The target is SrpR, a bacterial HTH-type transcriptional regulator.

Target sequence: MRGHDSAAPEATTSTGALQLRARERRERILDAALQVFTRRGYREATMDDVAVAARTSKGGVYFHFPGKEALFLALLDRSAELLLRRTNEALAAAPDPAGKLDAALDVILRLFSEHRALARLFLVEALAAGPAVHHALIEVRYRFATLIASELERAQEQGAIPPLDAHLAATACFGAVYEVVTQWLLSGQPAELTQAAPELRRLLRRMLGIPESPENGKT

Starting minibinder sequence: SKMTKKEVVEKFLKYMDILDSMEDEEEFYKAKKEYKAILRSIIENADLSDEEKQIFLEVLDELFPDQ

The predicted pose of the binder on its target:
């Protein structure tokens, strides 16, 4: 049978090219905003700073983002989408429920470690940004809890963990990781965030009822 | 004198590129207002069906908001 995929003429509409161009410009402004917010912090950053970094006018920035809060929320959404995508990829690559937990934890801790300034912006400094930002942060946490809960439900179906309230357990797991990262940002301990991974993994496995590896801990 | 659909898109892209490169605030707002008016006229006079004109006018308002 011959492939006649060329029979889909509406897939390349001319108005779609305009919207793609606009999205590309929005991305450049968001990249500039990332640089400004991580360098100056949320409170000190201005729309003028972003315009300079993006090499456009203040009106050019407002053309896409009607204020500093809107710009910050768009940056949060883009950052959350990347983290969710990377976490999903790690989950998909792991063969079993315990491996999935380990892979997700490692990706999350590595991303926070590699992007400390951005992590501080969203986990610490965003508290000063007002109710709309707080609501958006709660929604991001809920999306992560939902992703984790679906994996816990699968693990229950496979008999890898005992019955539990998947969404509550997922919320508790995310909360534990969140607090460890926040304390690292505030106190600087441990010196490397990834040093927390072995003990945090052990605690999360106990919380979920995942059997620990046979005891080789003396080695 | 009637522009094709492709030529309308090319005008849009050209004006968006020009606005993207402007650093002066007053010039930006003046140009955006002027370009929106020009593009509206281009769409109304282009070789487009009534349905196509409506789609382009909706895209124009989305990409060049009045405010």
């Amino acid at each position: 049978m011959r492939g006649h995929d060329s029979a889909a003429p509406e897939a390349t509409t001319s108005t779609g090219a305009l919207q793609l161009r606009a999205r590309e410009r929005r991305e450049r402004i968001l990249d500039a905003a990332l640089q400004v917010f991580t360098r100056r912090g949320y409170r000190e950053a201005t729309m003028d700073d972003v315009a300079v970094a993006a090499r456009t006018s203040k009106g050019g920035v407002y053309f896409h983002f009607p204020g500093k809060e809107a710009l910050f929320l768009a940056l949060l959404d883009r950052s959350a989408e990347l983290l969710l995508r990377r976490t999903n990829e790690a989950l998909a690559a792991a063969p079993d429920p315990a491996g999935k937990l380990d892979a997700a934890l490692d990706v999350i801790l590595r991303l926070f470690s590699e992007h400390r300034a951005l992590a501080r912006l969203f986990l610490v400094e965003a508290l000063a940004a007002g109710p709309a930002v707080h609501h958006a942060l709660i929604e991001v946490r809920y999306r992560f809890a939902t992703l984790i809960a679906s994996e816990l439900e699968r693990a229950q179906e496979q008999g890898a963990i005992p019955p539990l309230d998947a969404h509550l357990a997922a919320t508790a797991c995310f909360g534990a990781v969140y607090e460890v990262v926040t304390q690292w940002l505030l106190s600087g301990q441990p010196a490397e965030l990834t040093q927390a991974a072995p003990e945090l993994r052990r605690l999360l496995r106990r919380m979920l009822g995942i059997p620990e590896s046979p005891e080789n801990g003396k080695t | 004198s009637k522009m094709t659909k492709k030529e309308v898109v090319e005008k849009f892209l050209k004006y968006m590129d020009i606005l993207d490169s402007m650093e002066d605030e007053e010039e930006f707002y003046k140009a955006k207002k002027e370009y929106k008016a020009i593009l509206r006229s281009i769409i109304e006079n282009a070789d487009l069906s009534d349905e196509e004109k409506q789609i382009f006018l909706e895209v124009l308002d989305e990409l060049f908001p009045d405010q």

All structures and effects on binding described here come from computed models of the complex, not from measurements.

What does E62I do to the binding of the starting minibinder? It leaves predicted binding about the same. E62, in the binder's third helix, hydrogen-bonds to target Q19, whereas isoleucine has no polar group to offer and finds no steady partner. That bond appears to be dispensable. A tie is not carried forward, so the starting sequence remains the working design, the best so far and the basis for the next trial.

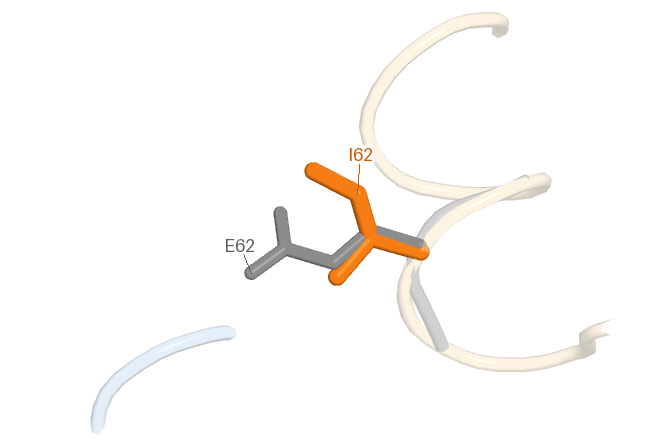
E62I, with the old binder laid onto the new pose, the old side chain gray and the new one orange; target residues, blue in close-ups, are too distant to be drawn here. Only one of the repeated predictions is pictured each time, with dashes for its possible hydrogen bonds; a bond that most other predictions lack is treated as absent in the text.

How does F12L affect binding strength? Predicted strength decreases. F12, in the binder's first helix, rests against target L18, and with leucine in its place the complex has no reliable pose. Both side chains are hydrophobic, so the size or flat shape of the ring may be what matters. F12 stays.

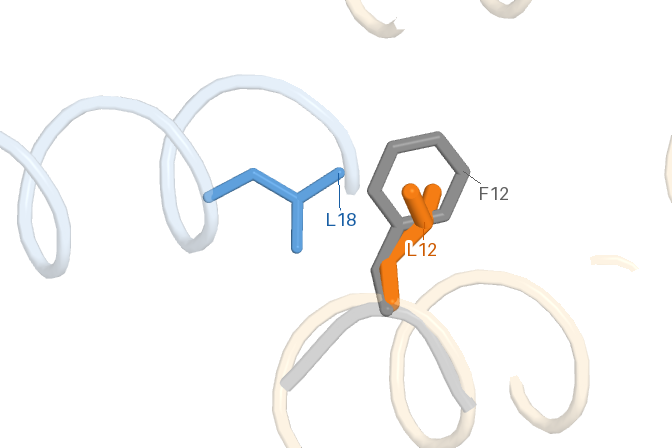
F12L beside target L18, with the variant laid onto the earlier design's pose.

Would F12L combined with M16R make a stronger or a weaker candidate? Weaker, the prediction suggests. Binder M16, one helical turn from F12, lies against target R21, so an arginine there could bring like charges together. This variant also lacks a dependable pose, and because F12L is harmful alone, we can say only that M16R fails to rescue it. Neither mutation is kept.

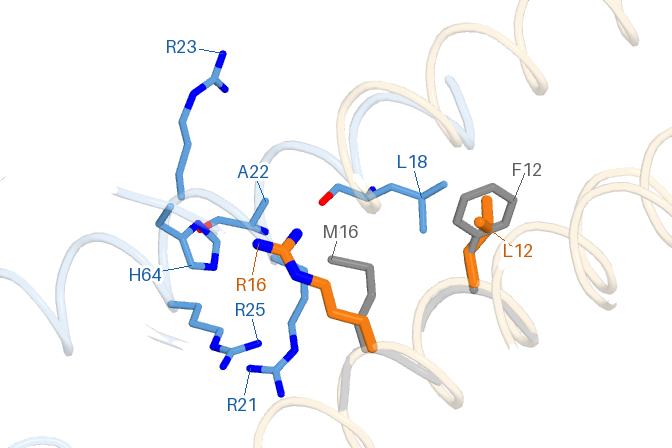
F12L and M16R laid onto the earlier design's pose, with target L18, R21, A22, R23, R25 and H64.

Does binding drop with L13I and F56Q together? No, it is predicted to hold steady. Binder L13 sits against target L18 and R21, which isoleucine only grazes. In the third helix, glutamine replaces the packing of F56 on target T15 with a hydrogen bond. The pose also shifts: binder M16 and D20 leave target R21 for F63 and G60, respectively, and binder K5 leaves target S14. Gains and losses may cancel, and the working design is unchanged.

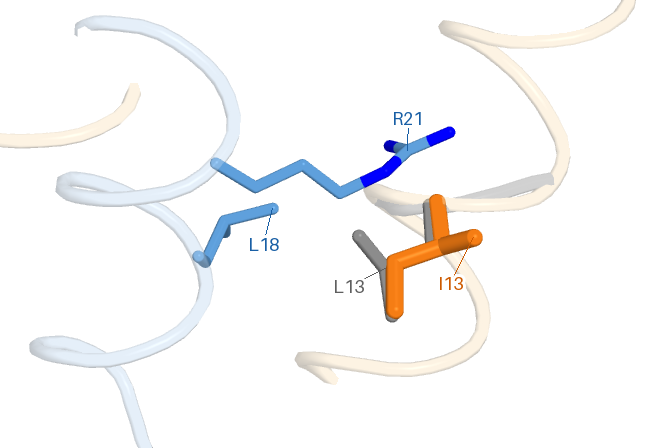
L13I near target L18 and R21, with the old binder laid onto the new pose.

What do E62R and F64Y do to binding? Together they leave it much the same in the model. Binder R62 only brushes target Q19, where glutamate made a hydrogen bond, and Y64, in the binder's tail, has little of phenylalanine's contact with target F63. This end of the binder seems to tolerate looser contacts. The pair is set aside.

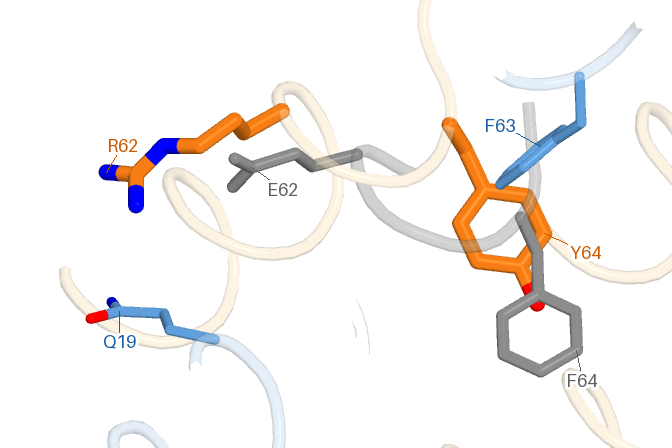
E62R and F64Y with target Q19 and F63.

What is the impact of L13F on binding strength? Computed strength increases. Phenylalanine keeps leucine's contacts with target L18 and R21 and also reaches A17, plausibly covering more nonpolar surface. Elsewhere, binder M16 gains target F63 and binder D20 gains packing and a backbone hydrogen bond with target G60, while binder V59 loses target L18. The benefit may therefore extend beyond the ring itself. L13F enters the working design.

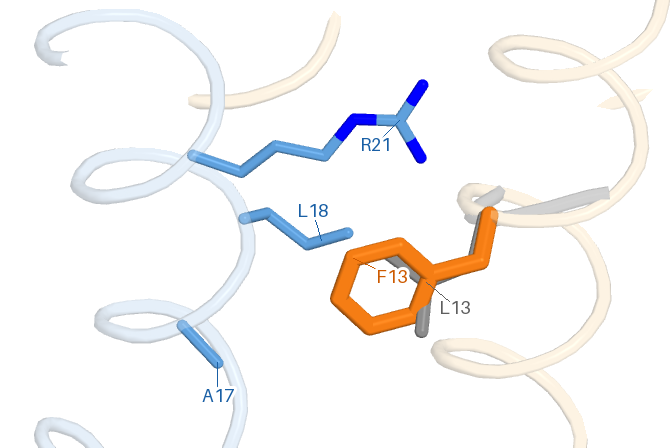
L13F with target A17, L18 and R21, the old binder laid onto the new pose.

Is a variant carrying Y29E and V59N a stronger or a weaker candidate? Far weaker, by prediction. In the working design, Y29 of the second helix hydrogen-bonds to the backbone of target P66, and V59 of the third helix nestles against target T15 and Q19. The variant cannot be placed on the target with confidence. Losing nonpolar surface in both helices could disturb the interface or the fold, but this trial cannot divide the blame. Both mutations are dropped.

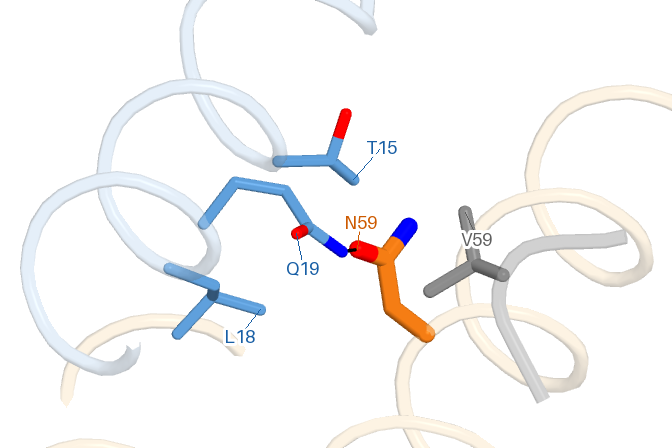
V59N with target T15, L18 and Q19.

Does binding fall with D20E? No, predicted binding climbs sharply. D20, at the end of the binder's first helix, already forms salt bridges with target R21 and R25, along with hydrogen bonds through its backbone to target S57 and G60. Glutamate preserves these, and it also packs against target F63 and hydrogen-bonds to H64, although binder M16 loses touch with R21. One extra methylene apparently lets the same negative charge serve the arginines while reaching another target helix. D20E is carried forward.

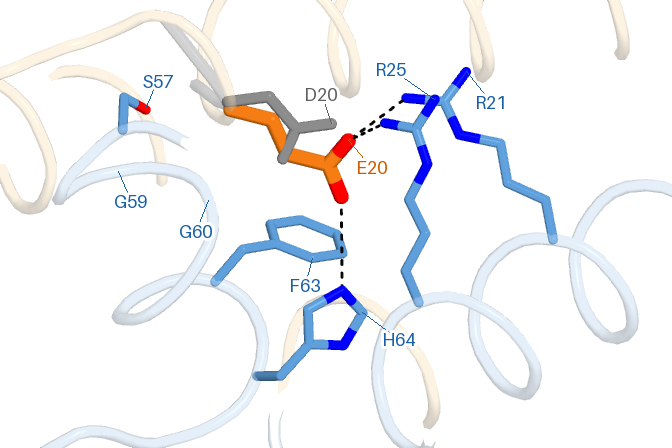
D20E among target R21, R25, S57, G59, G60, F63 and H64.

What happens to binding with D17E and V59T? The pair is predicted to impair it. Binder D17, in the first helix, forms a salt bridge with target R21, which the longer glutamate hardly contacts. Threonine at binder position 59 keeps target T15 but loses Q19. The bond from binder E20 to target H64 disappears too, as does the packing of binder L63 on target L18. Either mutation could be responsible, and neither is retained.

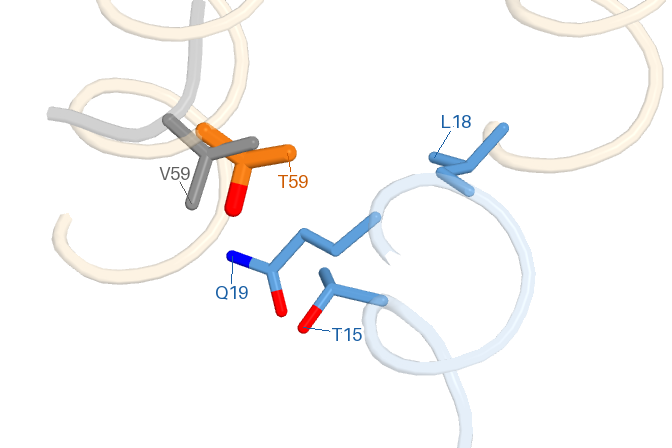
V59T with target T15, L18 and Q19.

How do F13L and E25L together change binding strength? Modelled strength increases. Back at leucine, binder position 13 touches only target L18, while binder M16 regains target R21. In the second helix, L25 gives up glutamate's hydrogen bond to target Y62 but still lies against that residue and adds target K58. An aromatic ring and the hydrocarbon stem of a lysine can both suit a nonpolar neighbour. Since phenylalanine at 13 helped earlier, it is tempting to credit E25L, but this trial does not isolate it. Both mutations join the working design.

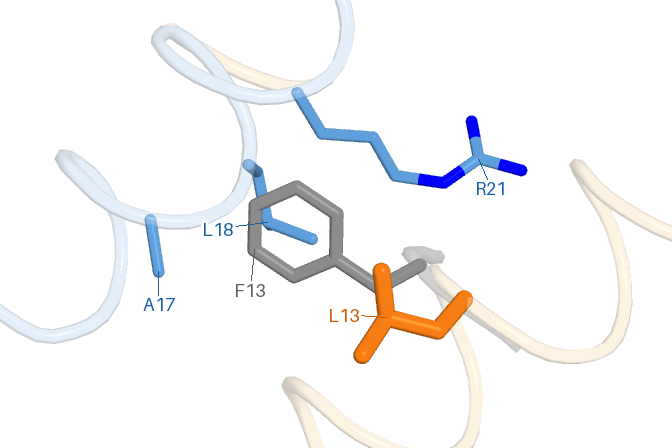
F13L with target A17, L18 and R21.

Would Y29W make the binder a stronger or a weaker candidate? Neither; it is predicted to be about equivalent. By now binder Y29 only skims target Y62 and P66. The larger tryptophan settles against both, but binder K5 loses target S14, perhaps offsetting the gain. Tyrosine stays.

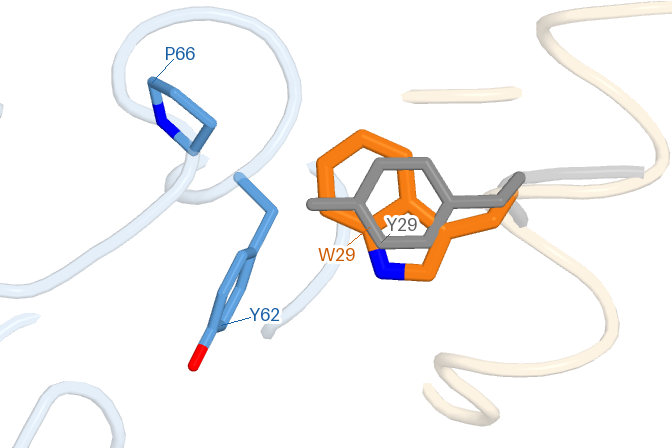
Y29W with target Y62 and P66.

Does V9F make binding drop? No, computed binding holds steady. V9, in the binder's first helix, touches target S14 and L18. Phenylalanine adds target A17, and binder V59 recovers contact with target L18. There seems to be room for a ring here but no clear reward for it, so valine remains.

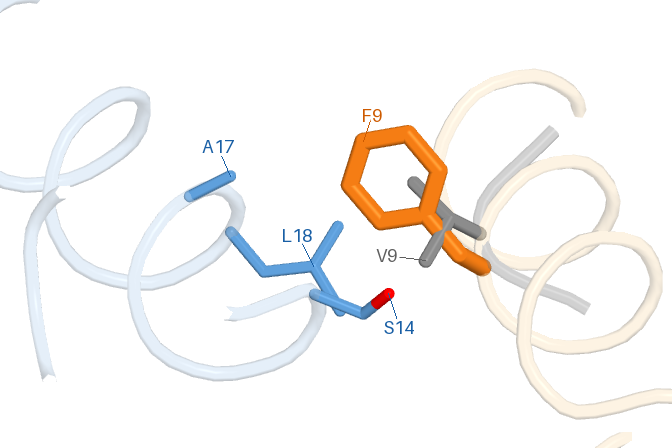
V9F with target S14, A17 and L18.

What does V59Q do to binding? It leaves expected binding essentially unchanged. Glutamine keeps valine's packing on target T15 and Q19 and adds a hydrogen bond to Q19, while binder E62 loses its own bond to that residue. In effect Q19 changes partners, which may explain the tie. The working design keeps V59.

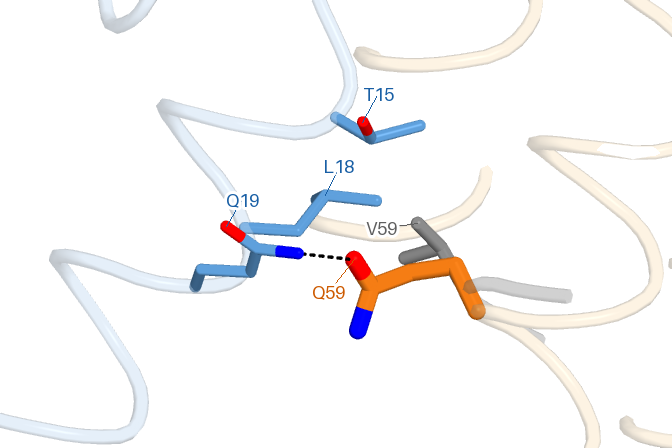
V59Q with target T15, L18 and Q19.

What impact does L25K have on binding strength? Predicted strength decreases. Lysine still touches target Y62 but loses leucine's contact with target K58, possibly because the positive charges repel. Binder E20 also loses its hydrogen bond to target H64, so the cost may spread to that site. L25 stays.

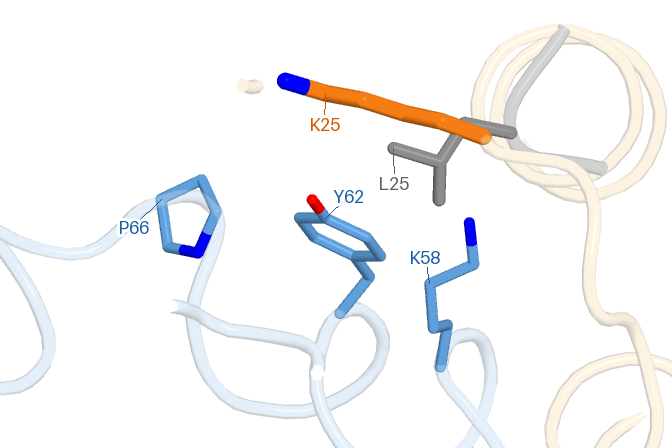
L25K with target K58, Y62 and P66.

Is the Q67Y variant a stronger or a weaker candidate? Neither, as far as the prediction can tell. Q67, the binder's last residue, scarcely meets target P66, while tyrosine packs against it. A contact made by a presumably mobile chain end may be worth little, and the mutation is not adopted.

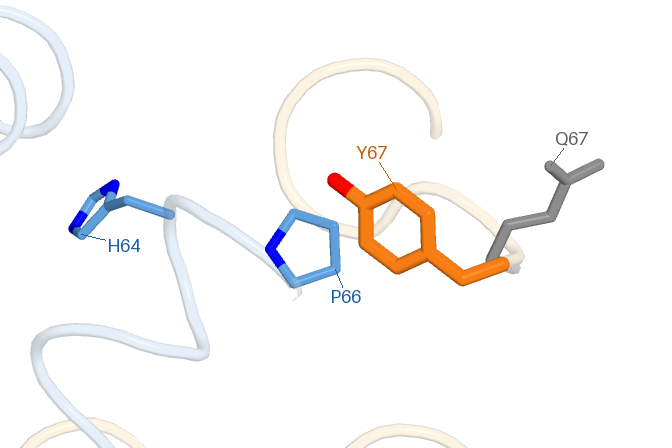
Q67Y with target H64 and P66.

The best design in the series carries D20E and E25L, with position 13 back at its starting leucine. It is predicted to bind far better than the starting design, and its interface is modelled with confidence.

Final sequence: SKMTKKEVVEKFLKYMDILESMEDLEEFYKAKKEYKAILRSIIENADLSDEEKQIFLEVLDELFPDQ

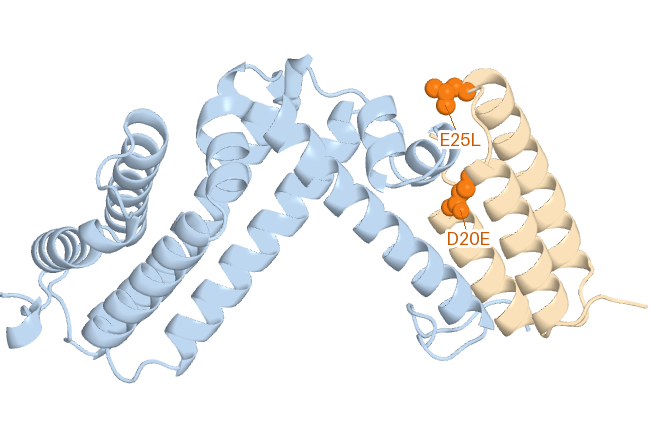
The whole final complex, with the target pale blue, the binder pale orange and the side chains changed by D20E and E25L as orange spheres.

The predictions favor a binder whose first helix presents acidic residues to the target's arginines. The clearest preference is for glutamate at binder position 20, long enough to link target R21 and R25 with F63 and H64, while aspartate at 17 also pairs with R21. Nonpolar side chains at binder positions 9, 12, 13 and 63 surround target L18. Phenylalanine is preferred to leucine at 12, and it also does better as a single change at 13, although the best design has leucine there.

On the neighbouring target patch, the models favor leucine over lysine at binder position 25, facing target K58 and Y62. Binder M16, L19, F28 and F64 supply hydrophobic packing around target F63, and the backbone of binder M22 hydrogen-bonds to target S57 and G59. At binder position 59, either valine or glutamine covers target T15 and Q19.

The predictions argue against shrinking binder F12, placing a positive charge at position 25, or making the paired changes Y29E with V59N and D17E with V59T. Larger aromatic side chains at binder positions 9, 29 and 67 add contact without a clear gain in predicted binding.